Researcher: The target is a 4-vinyl reductase (4VR) domain-containing protein from Methanomicrobiales.

Target sequence: MEEKLKKINPKTICDMAFAFYSQMGWFNIVKEEWDEKTKTKTITLSHTVESESFGNTGKNVCYCTAGLLAGIIEGSFGIRVQGREIKCRSKGDEHCVFTITNKPE

Starting minibinder: GRFRNGYRISMDRDRLTVTVPPSAKRPAGVSPEELAALYERDLRYALRRLSPEEREQFRRLLRRV

A model of the two together, with the target as the first chain:
């Protein structure tokens, strides 16, 4: 079962997972960026279920989404990563922005 | 909880269930159940990173949708 999925390009698997959560309304992806020097992926979302549900709280609230993005990348590429929300619509930012970085464990 | 387009994610206590609708785009030879299992694993990775308070917040969020 999972061996079939391993034969598929990891990027394709990752894109399918992002599309899955986008189609259900969890988040909407504005852009994805990669910084080769820092090995950091930055994902910009126009909304998340947390930010839409909680509204303007004055703080970052998208803890589940940060973990979800990291989990998708770990499952797709077989690496350990950490997800962190660095900008949040619930704090007044235009978009919710997340960084995904390698985790040595 | 019930999301858009027939997708569902629910959590009863710690039992996580993902439903992938038949209309979802899938790789050739991969069933909706196989994709659901993959996405359940992704969500379990996410859940293990959450504090108890954040996990309860997530559970309540799923009940609202």
């Amino acid at each position: 079962m999972e061996e079939k999925l391993k034969k598929i390009n990891p990027k394709t698997i990752c894109d399918m997972a992002f599309a899955f959560y986008s189609q259900m309304g969890w988040f909407n992806i504005v852009k994805e960026e990669w910084d080769e020097k820092t090995k950091t992926k930055t994902i910009t979302l126009s909304h998340t279920v947390e930010s839409e549900s909680f509204g303007n709280t004055g703080k970052n609230v998208c803890y589940c989404t940060a973990g979800l993005l990291a989990g998708i990348i770990e499952g797709s590429f077989g690496i350990r990563v950490q997800g962190r929300e660095i900008k949040c619509r619930s704090k007044g930012d235009e978009h919710c922005v997340f960084t995904i970085t390698n985790k040595p464990e | 909880g019930r999301f858009r387009n027939g997708y569902r994610i629910s959590m009863d206590r710690d039992r996580l269930t993902v439903t992938v609708p038949p209309s979802a785009k899938r790789p050739a030879g991969v069933s909706p159940e196989e994709l659901a299992a993959l996405y359940e694993r992704d969500l379990r990775y996410a859940l293990r990173r959450l504090s108890p308070e954040e996990r309860e917040q997530f559970r309540r969020l799923l009940r609202r949708v």

Modeller: Every structure here, and every gain, loss or tie, is computed rather than measured.

Researcher: What comes of G29→K + A46→K + L61→V? The binder's G29 backbone hydrogen-bonds to target K4, A46 lies against target G67 and L68, and L61 touches target V49 and E50.

Modeller: A predicted loss, so the starting design remains the incumbent. The variant cannot be placed reliably on the target. Lysine may be too long for the space alanine occupies against the target helix, but the changes are not separated here.

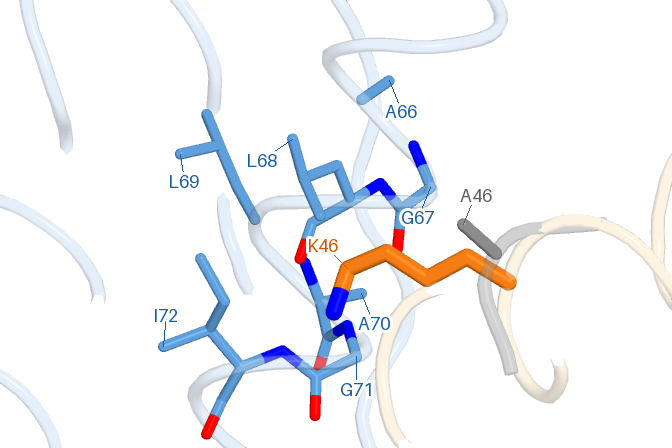
A46→K laid onto the earlier pose near target G67 and L68, with the old side chain gray, the new one orange and target residues blue. The close-ups each come from a single predicted structure, whose polar contacts are dashed; the discussion ignores those that don't recur across predictions.

Researcher: And L61→V alone, where the second helix meets target V49 and E50?

Modeller: The prediction is unchanged, and leucine stays. Valine keeps target V49 and trades E50 for F54. That tolerance points to one or both lysines as the cause of the previous loss.

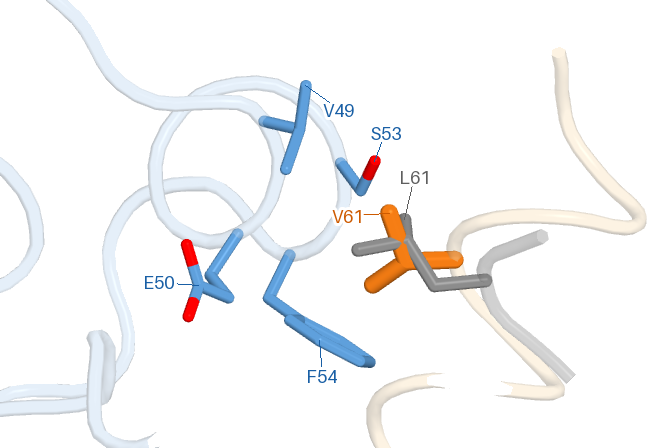
L61→V beside target V49, E50 and F54.

Researcher: R49→E reverses a charge in the first helix, where arginine forms a salt bridge with target E74.

Modeller: It comes out level and is not kept. Glutamate pairs with target K103 instead. With both charges nearby, this position can apparently find a partner either way.

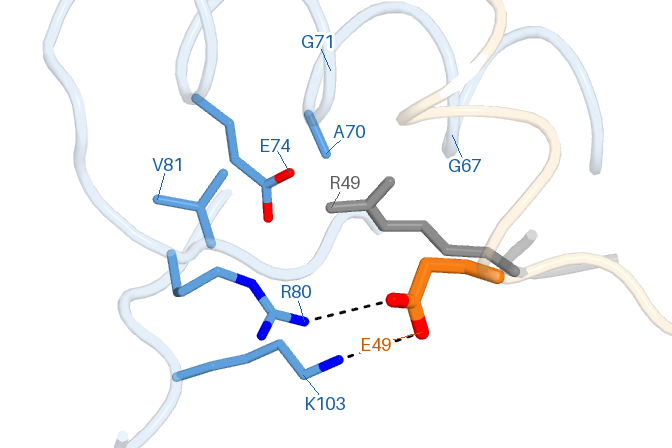
R49→E with target E74 and K103.

Researcher: What about R48→E + R49→K + R64→L? R48 has no lasting contact, R49 pairs with target E74, and R64 grazes target S53.

Modeller: No predicted difference, so the incumbent holds. K49 keeps the salt bridge, touches target A70 and hydrogen-bonds to the target V81 backbone, but sits near the like charge of target R80. E48 and L64 remain peripheral.

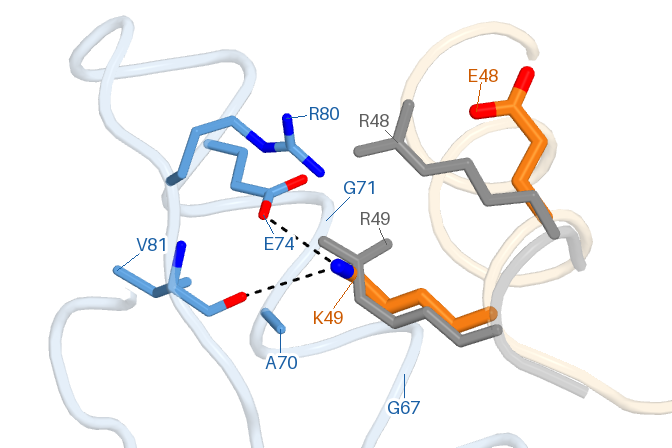
R48→E and R49→K near target A70, E74, R80 and V81.

Researcher: Take R26→Y + R49→K + F58→L. R26 has no regular partner, R49 has its bridge to target E74, and F58 rests on target W26 and C64.

Modeller: This ties with the incumbent and is set aside. Y26 finds no partner, K49 again reaches target A70, E74 and V81, and L58 keeps phenylalanine's neighbours. In this combination, position 58 seems not to need a ring.

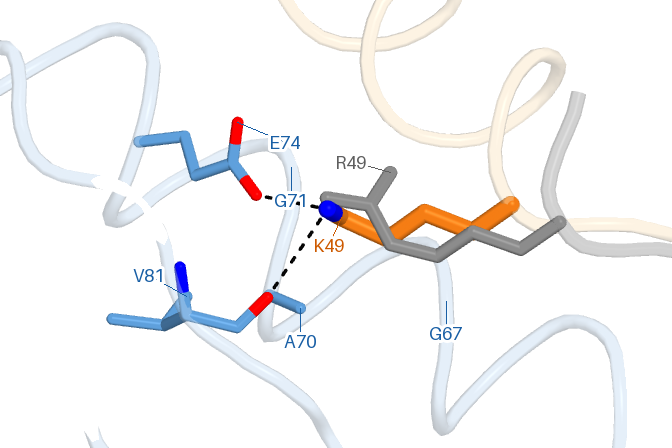
R49→K with target A70, E74 and V81.

Researcher: R49→I puts a hydrocarbon in place of the charge paired with target E74.

Modeller: Neither a gain nor a loss is predicted, and arginine stays. Isoleucine lies against target G67. Either the salt bridge contributes little or this nonpolar contact makes up for it.

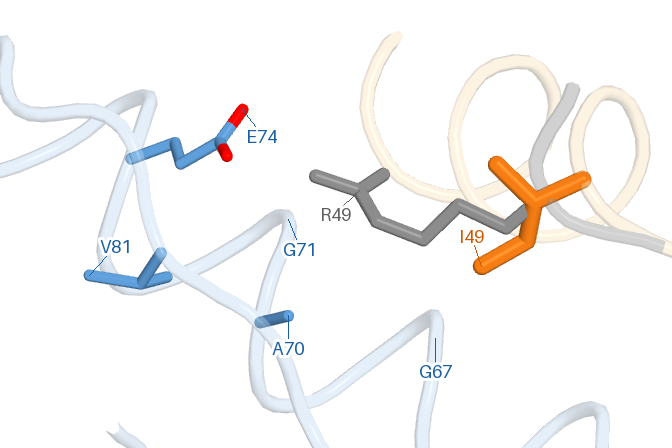
R49→I near target G67 and E74.

Researcher: How does L61→M fare, given leucine's contacts with target V49 and E50?

Modeller: It is a predicted tie and is not adopted. Methionine touches the same residues, so the site appears to accept nonpolar side chains of varied shape.

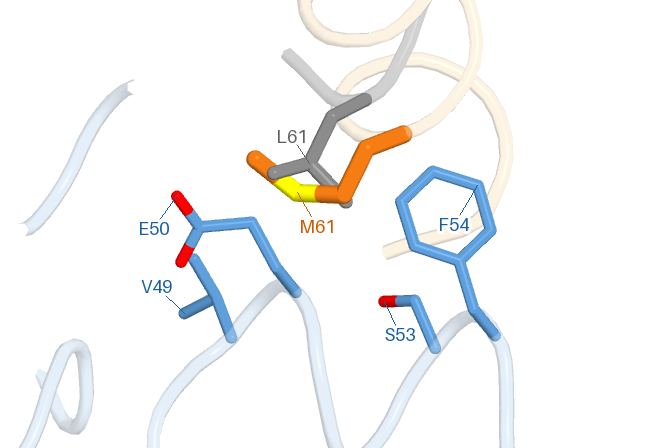
L61→M beside target V49 and E50.

Researcher: L43→G removes a first-helix side chain that sits against target W26 and L68.

Modeller: The result is a predicted loss, and leucine is retained. No dependable binding arrangement emerges. Glycine probably leaves a hydrophobic gap, and its flexibility may also weaken the helix.

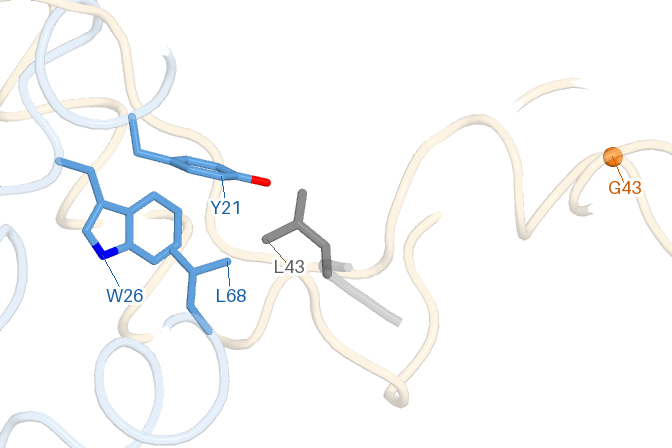
L43→G laid onto the earlier pose, with target Y21, W26 and L68.

Researcher: In the same helix, Y39→L replaces a tyrosine that touches target A17 and F20 and has a backbone hydrogen bond with target Y21.

Modeller: That brings a predicted gain and becomes the incumbent. Leucine keeps the hydrogen bond and nestles against target F20 and Y21. Binder L35 now reaches target F20, while binder Y7 leaves it. Leucine probably fits these aromatic rings better than the bulkier, more polar tyrosine.

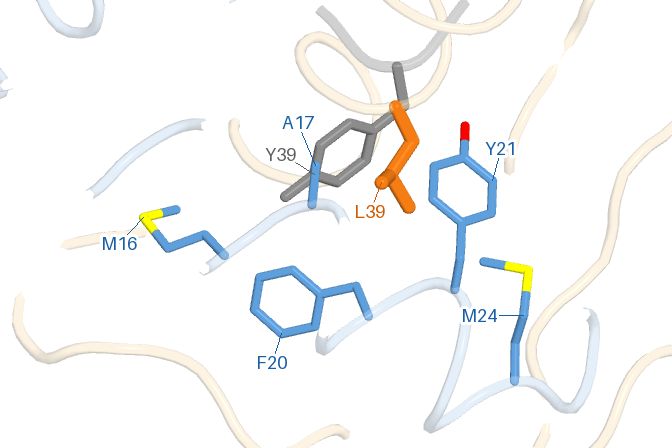
Y39→L with target A17, F20 and Y21.

Researcher: A37→Y enlarges a residue that touches target M1.

Modeller: The variant comes out even, so alanine remains. Tyrosine adds contact with target E2 and L5 and hydrogen-bonds to E2, but binder L38 loses target L5. The new contacts may simply displace an existing one.

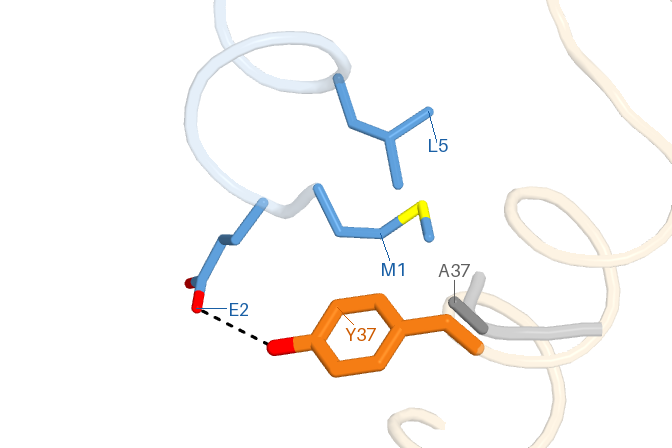
A37→Y with target M1, E2 and L5.

Researcher: What does R49→H do? In the incumbent, arginine pairs with target E74 and lies near the positive target K103.

Modeller: A gain is predicted, and H49 is carried forward. Histidine rests against target G67 and A70 and hydrogen-bonds to E74, which binder Y45 now touches too. The compact ring may combine close packing with a polar bond while avoiding repulsion, a combination the earlier substitutes did not fully offer.

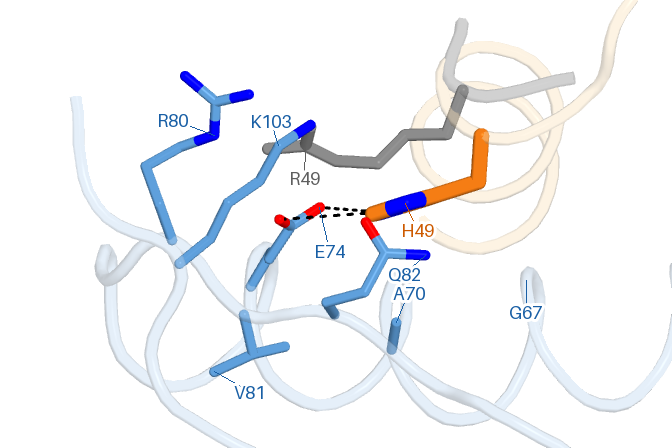
R49→H with target G67, A70, E74 and K103.

Researcher: Consider R13→E + L16→F + L38→F. Neither R13 nor L16 contacts the target consistently, and L38 touches target I13.

Modeller: Together they give a predicted gain, and all enter the incumbent. F38 spans target M1, L5, I13 and A17, while E13 and F16 stay off the interface. A larger ring filling that hydrophobic patch is a plausible explanation, though no variant isolates it.

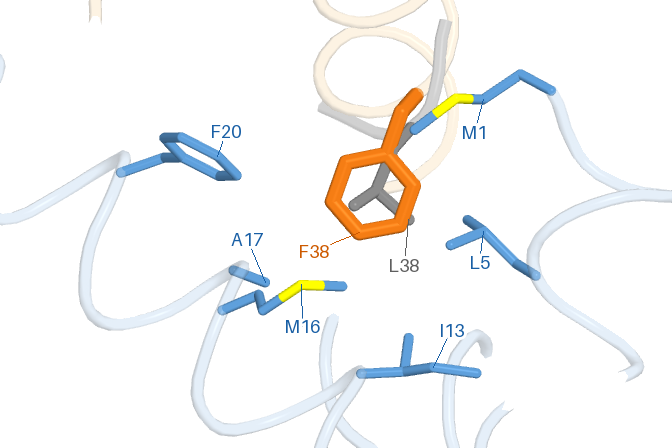
L38→F among target M1, L5, I13 and A17.

Researcher: D42→E lengthens an acidic side chain lying against target Y21 and I72.

Modeller: Here the prediction is a loss, and aspartate stays. Glutamate only brushes target Y21, G71 and I72. Binder R41 also loses target G75, and F38 shifts from target I13 to F20. The longer chain probably fits poorly and disturbs its neighbours.

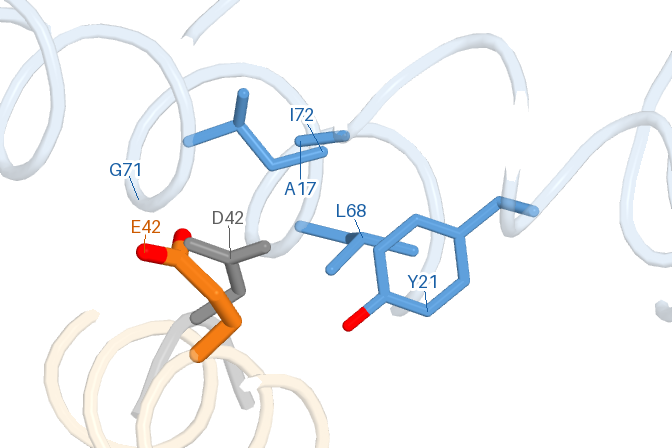
D42→E near target Y21, G71 and I72.

Researcher: What about Y7→E + Y45→E + H49→N? Y7 touches target Q23 and M24, hydrogen-bonding to Q23. Y45 covers target G71, E74 and G75, and H49 meets target G67, A70 and E74.

Modeller: A large predicted loss leaves the incumbent in place. E7 has no lasting contact, E45 faces the like charge of target E74, and N49 keeps only the hydrogen bond to E74. The binder shifts, and its F3 loses target M24, W26 and V49. Lost ring packing and charge repulsion could both contribute, but their shares are unknown.

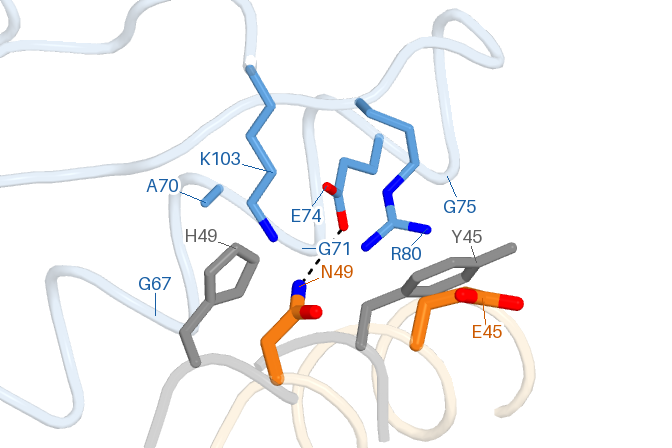
Y45→E and H49→N near target G67, A70, G71, E74 and G75.

Researcher: L43→F puts a ring where leucine now touches target Y21 and W26.

Modeller: The predicted loss is large, and the change is dropped. Phenylalanine keeps both contacts and adds target L68, yet binder L39 loses its hydrogen bond with target Y21, and binder F3 and Y45 lose contacts too. The ring may wedge the surfaces apart. Taken with glycine, this suggests a site sized for leucine.

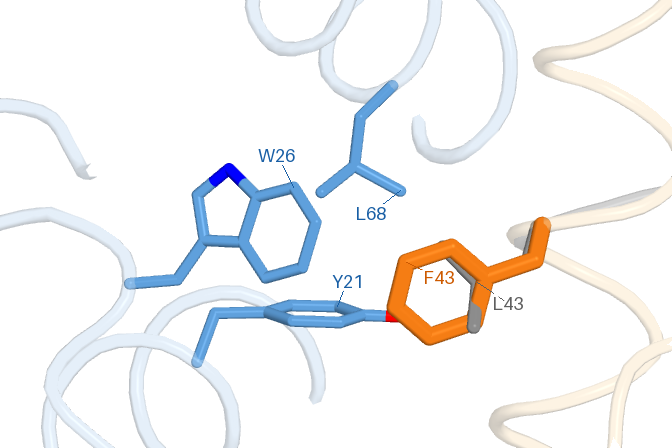
L43→F with target Y21, W26 and L68.

Researcher: L39→A shortens the side chain against target F20 and Y21, at the residue whose backbone bonds with Y21.

Modeller: Leucine stays, as alanine brings a large predicted loss. The hydrogen bond and target F20 contact survive, but both A39 and binder L43 lose their packing with target Y21. Alanine seems too small for a space where tyrosine may have been too bulky.

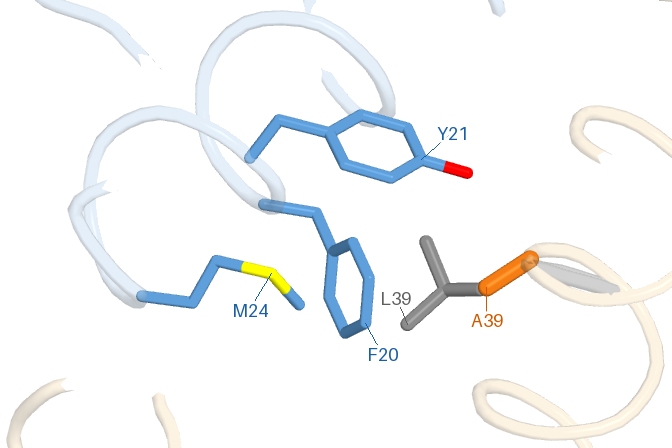
L39→A with target F20 and Y21.

Researcher: L50→Y alters the loop between the helices, where leucine touches target C64.

Modeller: This gives a predicted loss and is not kept. Tyrosine touches target C64 and G67 and hydrogen-bonds to the backbone of C64 and L68. However, binder F58 loses target V49, E50 and Y63, so the added bulk probably costs more packing than those bonds repay.

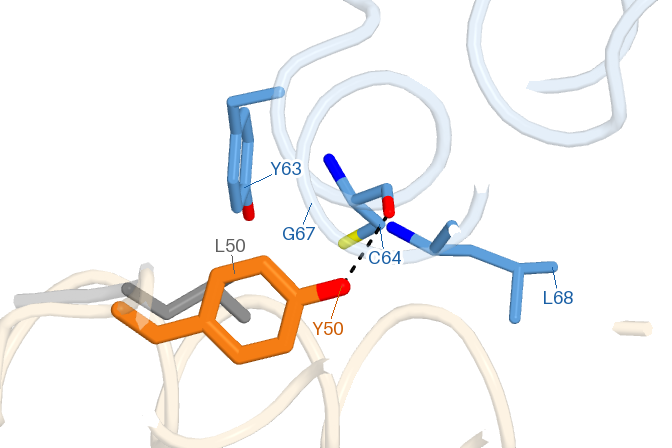
L50→Y with target Y63, C64, G67 and L68.

Researcher: And E34→K + D42→N + L61→V? E34 touches target M1 and pairs with target K4, D42 meets target Y21 and I72, and L61 lies against target E50, S53 and F54.

Modeller: No net change is predicted, and the incumbent stands. K34 gives up the salt bridge and just skims target E2. N42 keeps aspartate's contacts, and V61 touches target V49 and F54. Size may matter more than charge at 42, although the changes could offset one another.

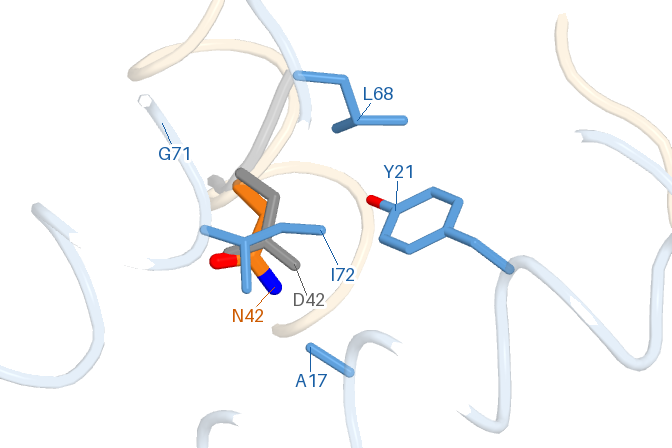
D42→N with target Y21 and I72.

Researcher: Which design is best overall?

Modeller: The one carrying R13→E + L16→F + L38→F + Y39→L + R49→H. It shows a large predicted gain over the start, with a confidently modelled interface.

Final sequence: GRFRNGYRISMDEDRFTVTVPPSAKRPAGVSPEELAAFLERDLRYALRHLSPEEREQFRRLLRRV

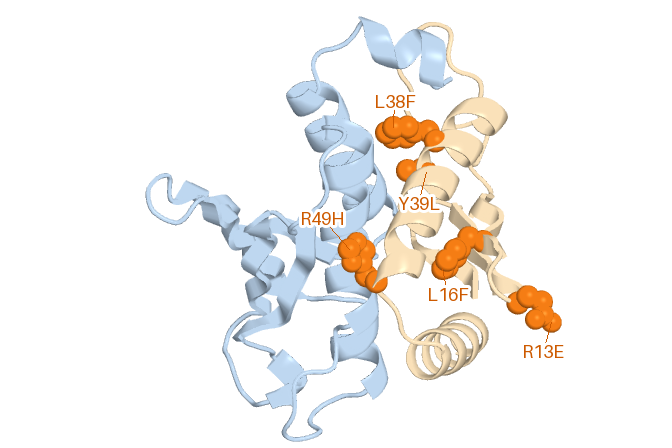
The final complex, with the target pale blue, the binder pale orange and side chains that differ from the start as orange spheres.

Researcher: What does this target want from a binder?

Modeller: The predictions favor well-fitted hydrophobic side chains along the binder's first helix. Leucines at 39 and 43 suit the aromatic surface of target F20, Y21 and W26. Histidine is favored at 49, against target G67, A70 and E74. Phenylalanine at 38 covers the patch around target L5 and I13, though its gain came with other changes. Position 42 seems to prefer a short side chain, and 50 prefers leucine to tyrosine.

Around that core, binder F3, Y7 and I9 cover target M24, binder R4 pairs with its backbone, and binder Y45 and A46 lie along the target helix from G67 to G75. Their individual contributions are untested. In the second helix, F58 rests on target W26 and C64, and 61 accepts several nonpolar residues.

The predictions argue against shrinking 39 or 43 and against enlarging 42, 43 or 50. Less certainly, they disfavor lysine at 29 or 46 and glutamate at 7 or 45. An added contact or hydrogen bond offers little predicted benefit when it displaces the packing next door.